Nanobody replacements at the surface of a response regulatory domain

The target was a response regulatory domain-containing protein from the Cyanobacteriota/Melainabacteria group. Its site spanned helices and neighbouring loops, mixing hydrophobic and charged side chains.

Target sequence: MASILIIDDSAVQRVILRKILEKEGHDIIGDSSSGQDAIKLYKETKPDIVILDIVLYDANGIAILDELMNYDKQANVIMCSCTALRNVIAESIQLGAKGFMVKPVKSHLLLKTINKIMETNKSINESKNIS

Starting nanobody: QVQLVESGGGLVQAGGSLRLSCAASGRTDSLKYMGWFRQAPGKEREFVAAIRLGLDLTYYADSVKGRFTISRDNAKNTVYLQMNSLKPEDTAVYYCAAVADPLVDIERPSQYDYWGQGTQVTVSS

Computed backbone of the complex, before any changes:
């Protein structure tokens, strides 16, 4: 179970993502159409995972990713995009994204990515607690 | 408000090397990609190489991979194209290009906002 923040300016996409994720027991603790609200919502909701659209009506999702990673180096961001341009994917990973999904999002791949992130978070927390 | 000036073109024998430079001036701090395109007579302008400024990510056309290296001088807002093992097929006008939008297809000329005037590279047999 993960707490998830969705930032995507498509209401249809937000509904699709909510249905996929809630069916699997994840908690959507916030959603917004606004990239400019992303950092504020991140601070307020403290999600395990952010699903972030690259193209937003009011912002560039790559810039939001960079800002989130500068604010919280442990942030887990999955990027979501209509296109799979190799340079956009590479930049996202270099900036710290934990995954990249191409629309239409395949539920199997999204859920697998979330599970991998949550298993990694357990390992990190155990390492910090050992000392 | 960005100006690009290429230099370093010329005539070189096959198997030789040449280094192109592209100096950027103006409001360069917003640029995200700089790259090189080339155009042979009667052909479309084609992608050669690009660099993501600030992240040290480089991209090459398959036809030049392993022979050409794109690099940046951080202090001078200058991008270089080191061209080794040159072939007659590399003969073209080489253009420097730049764009501020990181959400572009870097291989498409239409995606770039700023262009240099081009420098001729001629590779003889």
């Amino acid at each position: 179970m993960a707490s998830i923040l969705i930032i995507d300016d498509s209401a249809v996409q937000r509904v699709i993502l909510r249905k996929i994720l809630e069916k699997e027991g994840h908690d959507i603790i916030g959603d917004s159409s606004s990239g400019q609200d992303a950092i504020k919502l991140y601070k307020e909701t403290k999600p395990d995972i952010v699903i972030l659209d690259i193209v937003l009506y009011d912002a560039n999702g790559i810039a939001i990713l960079d800002e989130l990673m500068n604010y919280d180096k442990q942030a887990n961001v999955i990027m979501c995009s209509c296109t799979a341009l190799r340079n956009v994917i590479a930049e996202s990973i270099q900036l710290g994204a934990k995954g990249f999904m191409v629309k239409p999002v395949k539920s199997h791949l999204l859920l697998k990515t979330i599970n991998k992130i949550m298993e990694t978070n357990k390992s990190i927390n155990e390492s910090k607690n050992i000392s | 408000q960005v100006q690009l000036v290429e230099s370093g073109g010329g005539l070189v024998q096959a198997g030789g090397s040449l280094r192109l430079s592209c100096a950027a001036s103006g409001r360069t701090d917003s640029l995200k990609y700089m790259g090189w395109f080339r155009q042979a007579p009667g052909k479309e302008r084609e992608f050669v190489a690009a660099i993501r400024l600030g992240l040290d990510l480089t991209y090459y056309a398959d036809s030049v991979k392993g022979r050409f290296t794109i690099s940046r001088d951080n202090a001078k807002n200058t991008v270089y194209l080191q061209m080794n093992s040159l072939k007659p097929e590399d003969t073209a006008v080489y253009y420097c290009a730049a764009v501020a939008d990181p959400l572009v297809d870097i291989e498409r000329p239409s995606q770039y906002d700023y262009w240099g005037q081009g420098t001729q590279v001629t590779v003889s047999s």

All structures and binding changes here came from a model's assessment of each predicted interface, not from measurement. Numbering runs sequentially along each chain, without an antibody scheme.

Initially, the binder's Y33 in CDR1 hydrogen-bonded to target N87 and E91. In CDR2, R52 formed a salt bridge with E91, with L55 and L57 packed alongside. CDR3 reached target I54 and L85 through V88. All replacements were made in the binder, starting from the best design so far.

The first variant combined R to F at position 52 with L to G at position 55, and ranked lower. The model could not place it confidently. Phenylalanine could not reproduce the salt bridge to target E91, and glycine had no side chain to rest against E91 and L95, so either loss may have mattered.

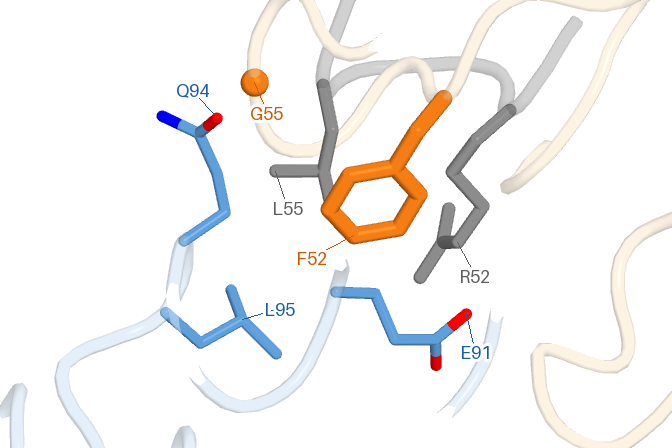
R52F and L55G near target E91, Q94 and L95, with old side chains gray, new ones orange and target residues blue. In every panel, a dashed line is a polar contact in that particular model; some don't hold up in repeat predictions, and the text doesn't count them.

With P to N at position 102 and D to F at position 105, both in CDR3, predicted binding improved. Proline had only grazed the target, whereas asparagine lay against target I62 and A63 and made a backbone hydrogen bond to N60. F105 met target L85, as aspartate had, and probably suited that hydrophobic neighbour better. The pose shifted: binder Y33 left N87, and Y59 gained a hydrogen bond to E91. Both replacements were kept, their contributions unresolved.

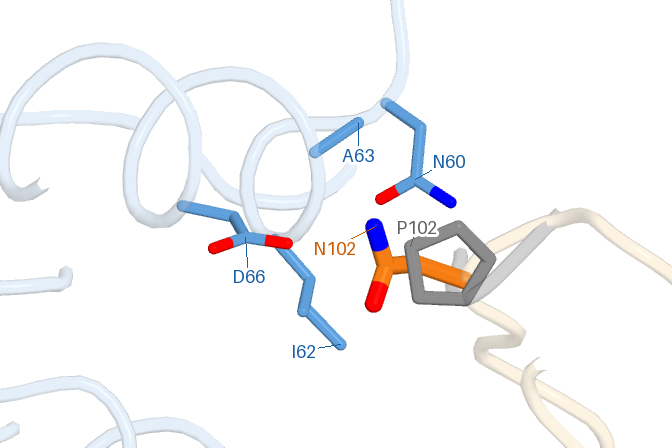
P102N near target N60, I62, A63 and D66, with the old binder overlaid on the new pose.

Y to N at position 33, with N to F at position 102, ranked much lower. No reliable pose emerged. The shorter N33 may have fallen short of target E91, which tyrosine had hydrogen-bonded, leaving the merit of F102 unclear.

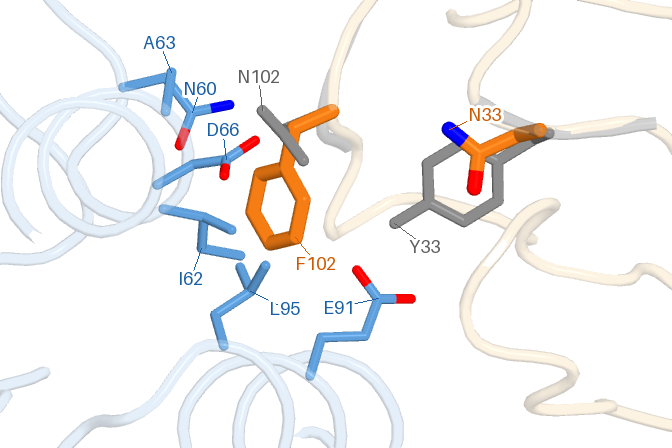
N102F and Y33N near target N60, I62 and E91, overlaid on the earlier pose.

L to I at position 57 and I to S at position 106 were expected to reduce affinity sharply. Binder L57 had rested on target A90, E91 and Q94, and I106 on N87. The new pose was uncertain, but branching nearer the backbone at 57 or losing bulk at 106 could have loosened that packing.

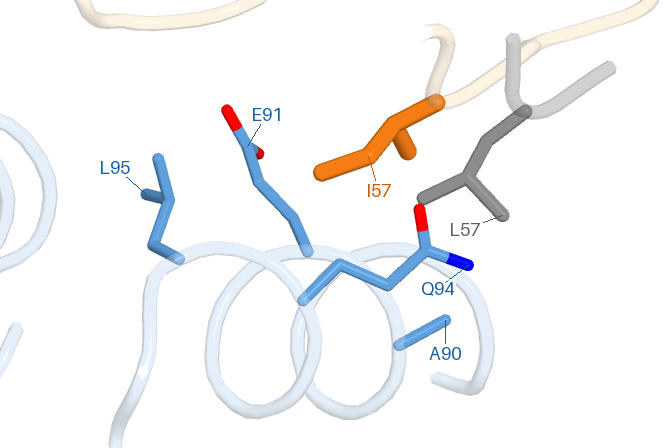
L57I near target A90, E91, Q94 and L95.

Pairing N to M at position 102 with L to E at position 103 greatly reduced predicted binding. The binder's placement became unreliable. L103 had only brushed target I62 and E91, yet glutamate there risked burying a charge beside another acid.

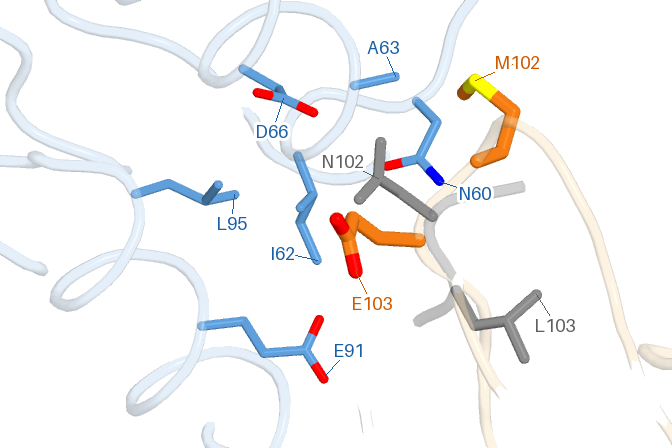
N102M and L103E near target N60, I62 and E91, overlaid on the earlier pose.

A variant with L to V at position 57 and I to H at position 106 ranked far lower. It lacked a convincing pose. Valine offered less reach toward target A90 and Q94, while histidine brought a polar ring to the contact with N87.

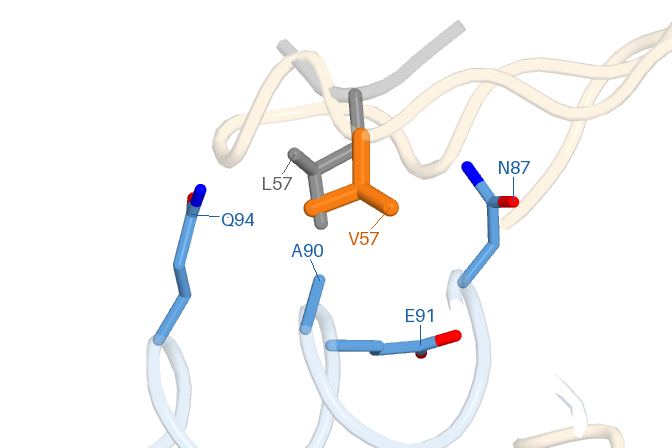
L57V near target N87, A90, E91 and Q94.

After R to K at position 52 and N to L at position 102, predicted binding fell steeply. No dependable complex was modelled. Lysine kept the charge facing target E91 but lacked arginine's broad hydrogen-bonding head, and leucine removed the polar side chain near N60. Charge alone did not preserve the interface in this pair.

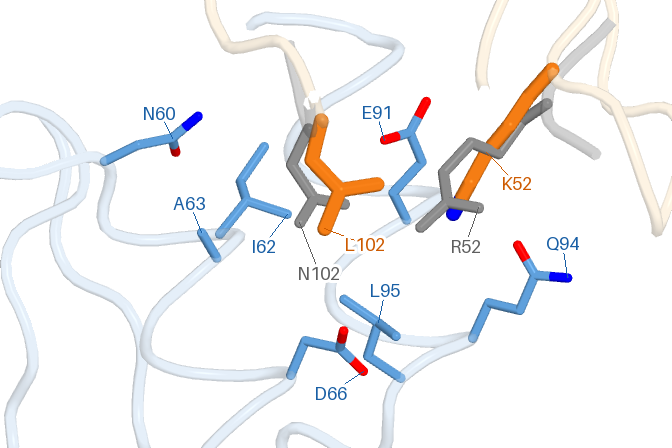
N102L and R52K near target N60, I62, D66 and E91.

Y to T at position 33 and N to T at position 102 together ranked much lower. The pose was again uncertain. Threonine retained a hydroxyl at 33, but probably held it too close to the backbone to reach target E91.

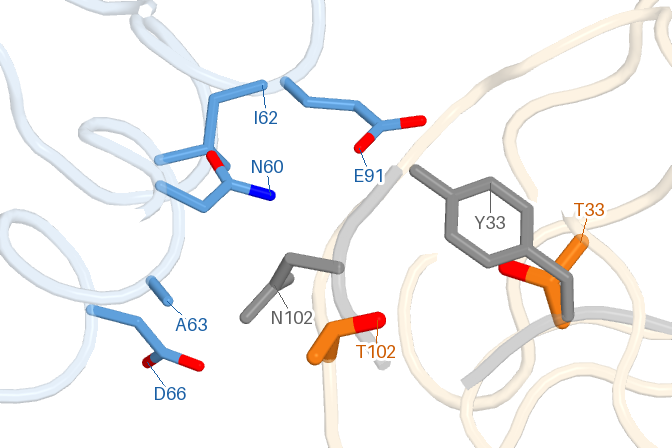
N102T and Y33T near target N60, I62 and E91, overlaid on the earlier pose.

R to H at position 52, alongside L to V at position 55, was expected to reduce affinity greatly. The model found no trustworthy arrangement. Histidine, shorter and usually neutral, was an unlikely salt-bridge partner for target E91, and valine offered less surface where leucine had met E91, Q94 and L95.

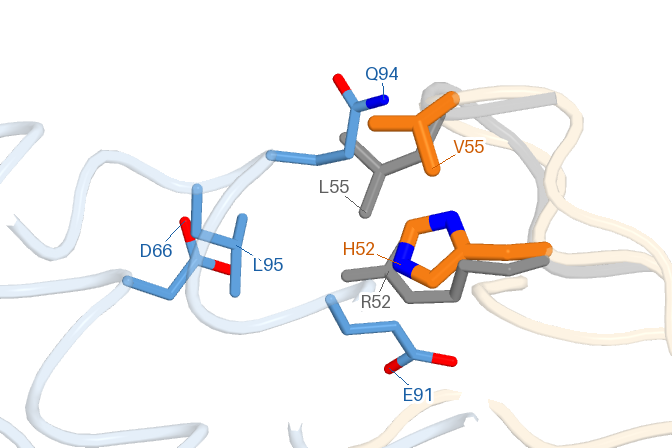
L55V and R52H near target D66, E91, Q94 and L95, overlaid on the earlier pose.

With L to K at position 57 and N to R at position 102, the design ranked far lower. Its pose was doubtful. Although the target had acidic residues nearby, the added charges may have been costly to bury against A90, I62 and A63.

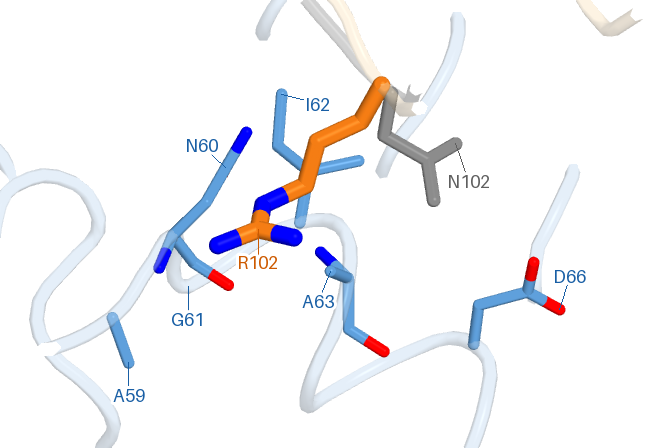
N102R near target N60, I62, A63 and D66, overlaid on the earlier pose.

L to A at position 57 and I to T at position 106 left predicted binding much reduced. No pose was well supported. Both removed hydrophobic surface, plausibly thinning the packing along the target helix from N87 to Q94.

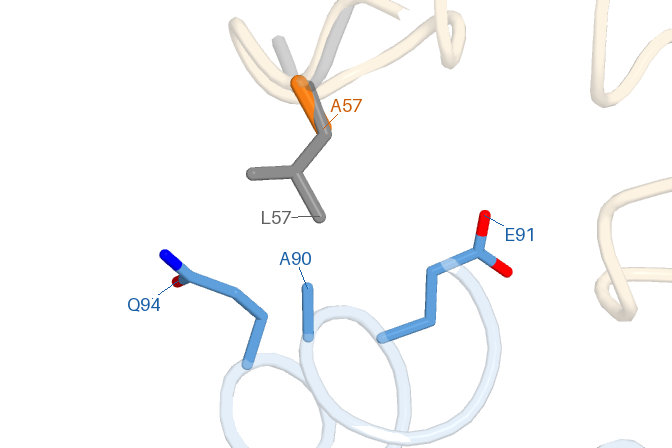
L57A near target A90, E91 and Q94, overlaid on the earlier pose.

L to W at position 57, with N to Y at position 102, ranked far higher. Tryptophan covered the same target residues as leucine, A90, E91 and Q94, with a broader face. Tyrosine kept asparagine's contacts, extended the packing to target D66, E91 and L95, and hydrogen-bonded to D66. A ring tipped with a hydroxyl seemed well suited to this hydrophobic patch with an acidic rim. Binder L103 also gained a backbone hydrogen bond to N87, while Y59 lost its bond to E91. The pair was carried forward, with neither credited alone.

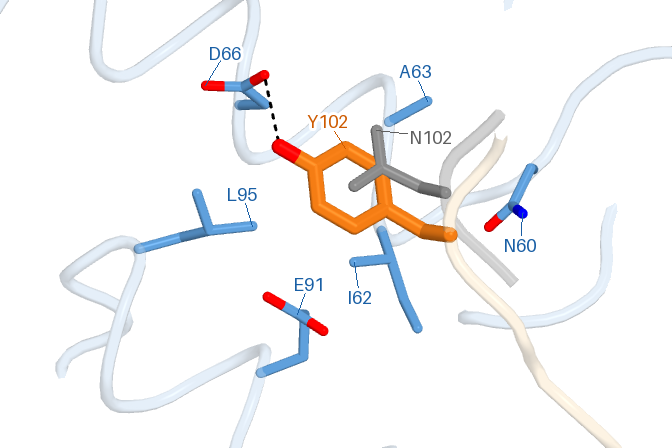
N102Y near target N60, I62, A63, D66, E91 and L95.

For R to Y at position 52 and I to K at position 106, predicted binding was greatly reduced. The binder could not be confidently positioned. Tyrosine removed the charge paired with target E91, and lysine at the N87 contact may have been repelled by neighbouring R86.

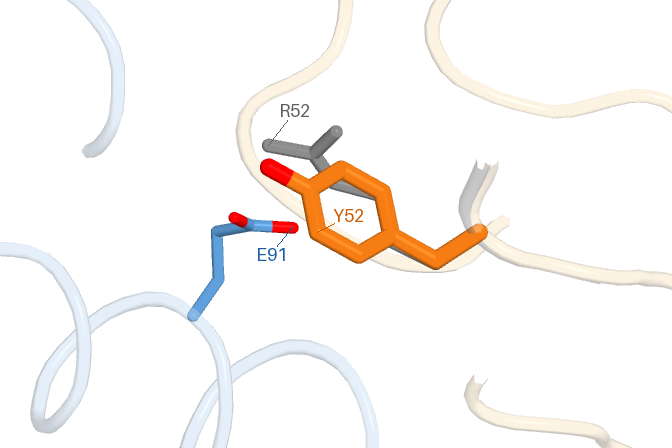
R52Y near target E91, overlaid on the earlier pose.

R to L at position 52 and Y to V at position 102 ranked much lower. The binder adopted a different pose, with L52 just grazing target I89 and V102 against target L109, K112 and K116. Losing the links to both E91 and D66 may have released it from its site.

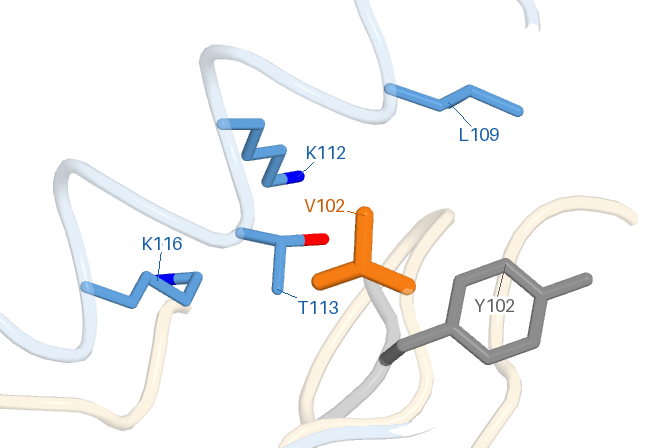
Y102V near target L109, K112, T113 and K116, with the old binder overlaid on the new pose.

Y to N at position 33, now with L to F at position 103, was expected to reduce affinity markedly. No credible pose was found. Tyrosine's bond to target E91 was again at stake, and the larger F103 might have disturbed the backbone bond to N87.

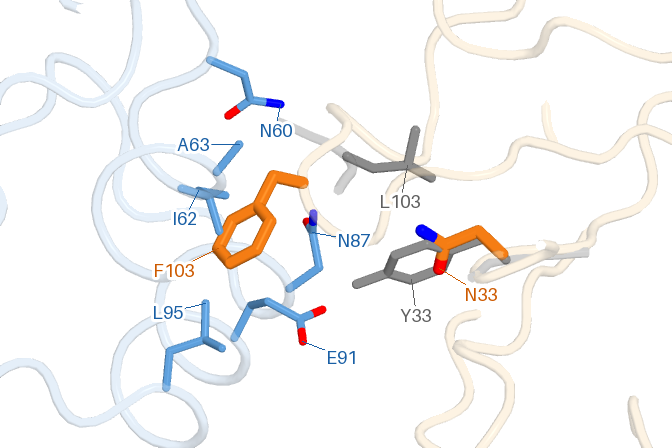
L103F and Y33N near target I62, N87 and E91, overlaid on the earlier pose.

Combining Y to T at position 33 with I to H at position 106 ranked far lower. Placement was uncertain, with the contacts to target E91 and N87 both altered. Each replacement had appeared in an earlier low-ranking pair, but neither was tested alone.

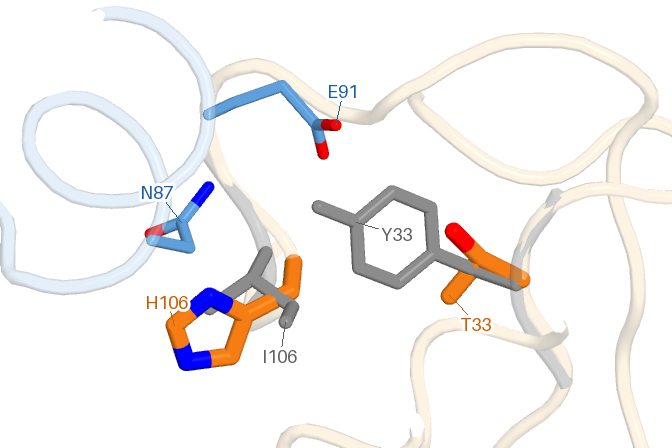
I106H and Y33T near target N87 and E91, overlaid on the earlier pose.

W to L at position 57 and V to T at position 99 strongly reduced predicted binding. Leucine still touched target A90, E91 and Q94, but binder Y102 lost its packing on E91 and L95, and F105 lost target V55. Position 99 made no steady contact either way. This suggested that tryptophan's bulk helped seat the wider interface, although T99 could have affected the loop indirectly.

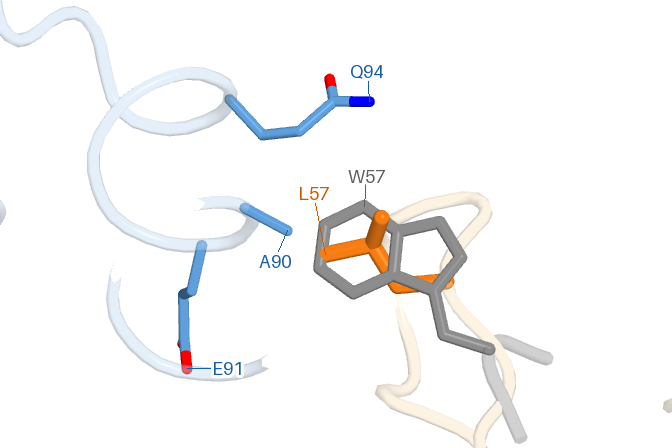
W57L near target A90, E91 and Q94.

L to F at position 55 and V to I at position 104 were expected to enhance affinity. Phenylalanine met target Q94, as leucine had. Isoleucine kept the backbone bond to N87 and the packing on I54, and also reached target V55 and N60, so its extra carbon may have filled spare room. Both were kept, and either could have contributed.

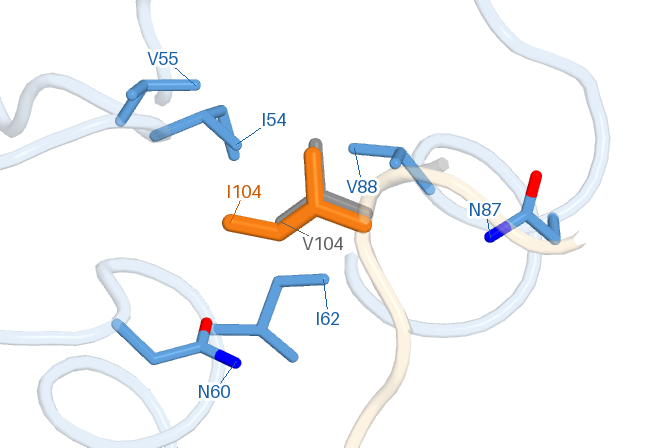
V104I near target I54, V55, N60, I62, N87 and V88.

This variant was the best overall, ranking far above the start with a confidently predicted interface. It carried F55, W57, Y102, I104 and F105.

Final nanobody: QVQLVESGGGLVQAGGSLRLSCAASGRTDSLKYMGWFRQAPGKEREFVAAIRLGFDWTYYADSVKGRFTISRDNAKNTVYLQMNSLKPEDTAVYYCAAVADYLIFIERPSQYDYWGQGTQVTVSS

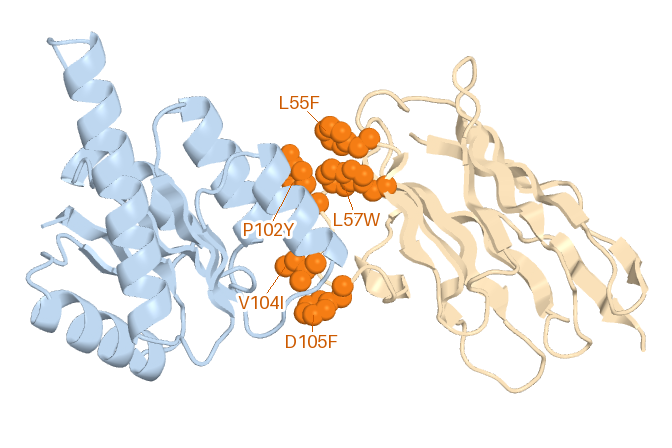
The final complex, with the target pale blue, the binder pale orange and side chains differing from the start as orange spheres.

The predictions favored broad packing around a few polar anchors, though paired replacements left individual preferences tentative. Target E91 was best served by binder R52 and Y33. Large aromatics at binder positions 55 and 57 suited the helix around Q94, and tyrosine at 102 spanned target I62, A63 and L95 while bonding to D66. Hydrophobic I104 and F105 covered target I54, V55 and L85, while I106 rested on N87, which also bonded to the backbone at binder positions 103 and 104. The predictions argued against replacing R52 or Y33, shrinking 57, making 106 polar, or adding charge at 57, 102 or 103.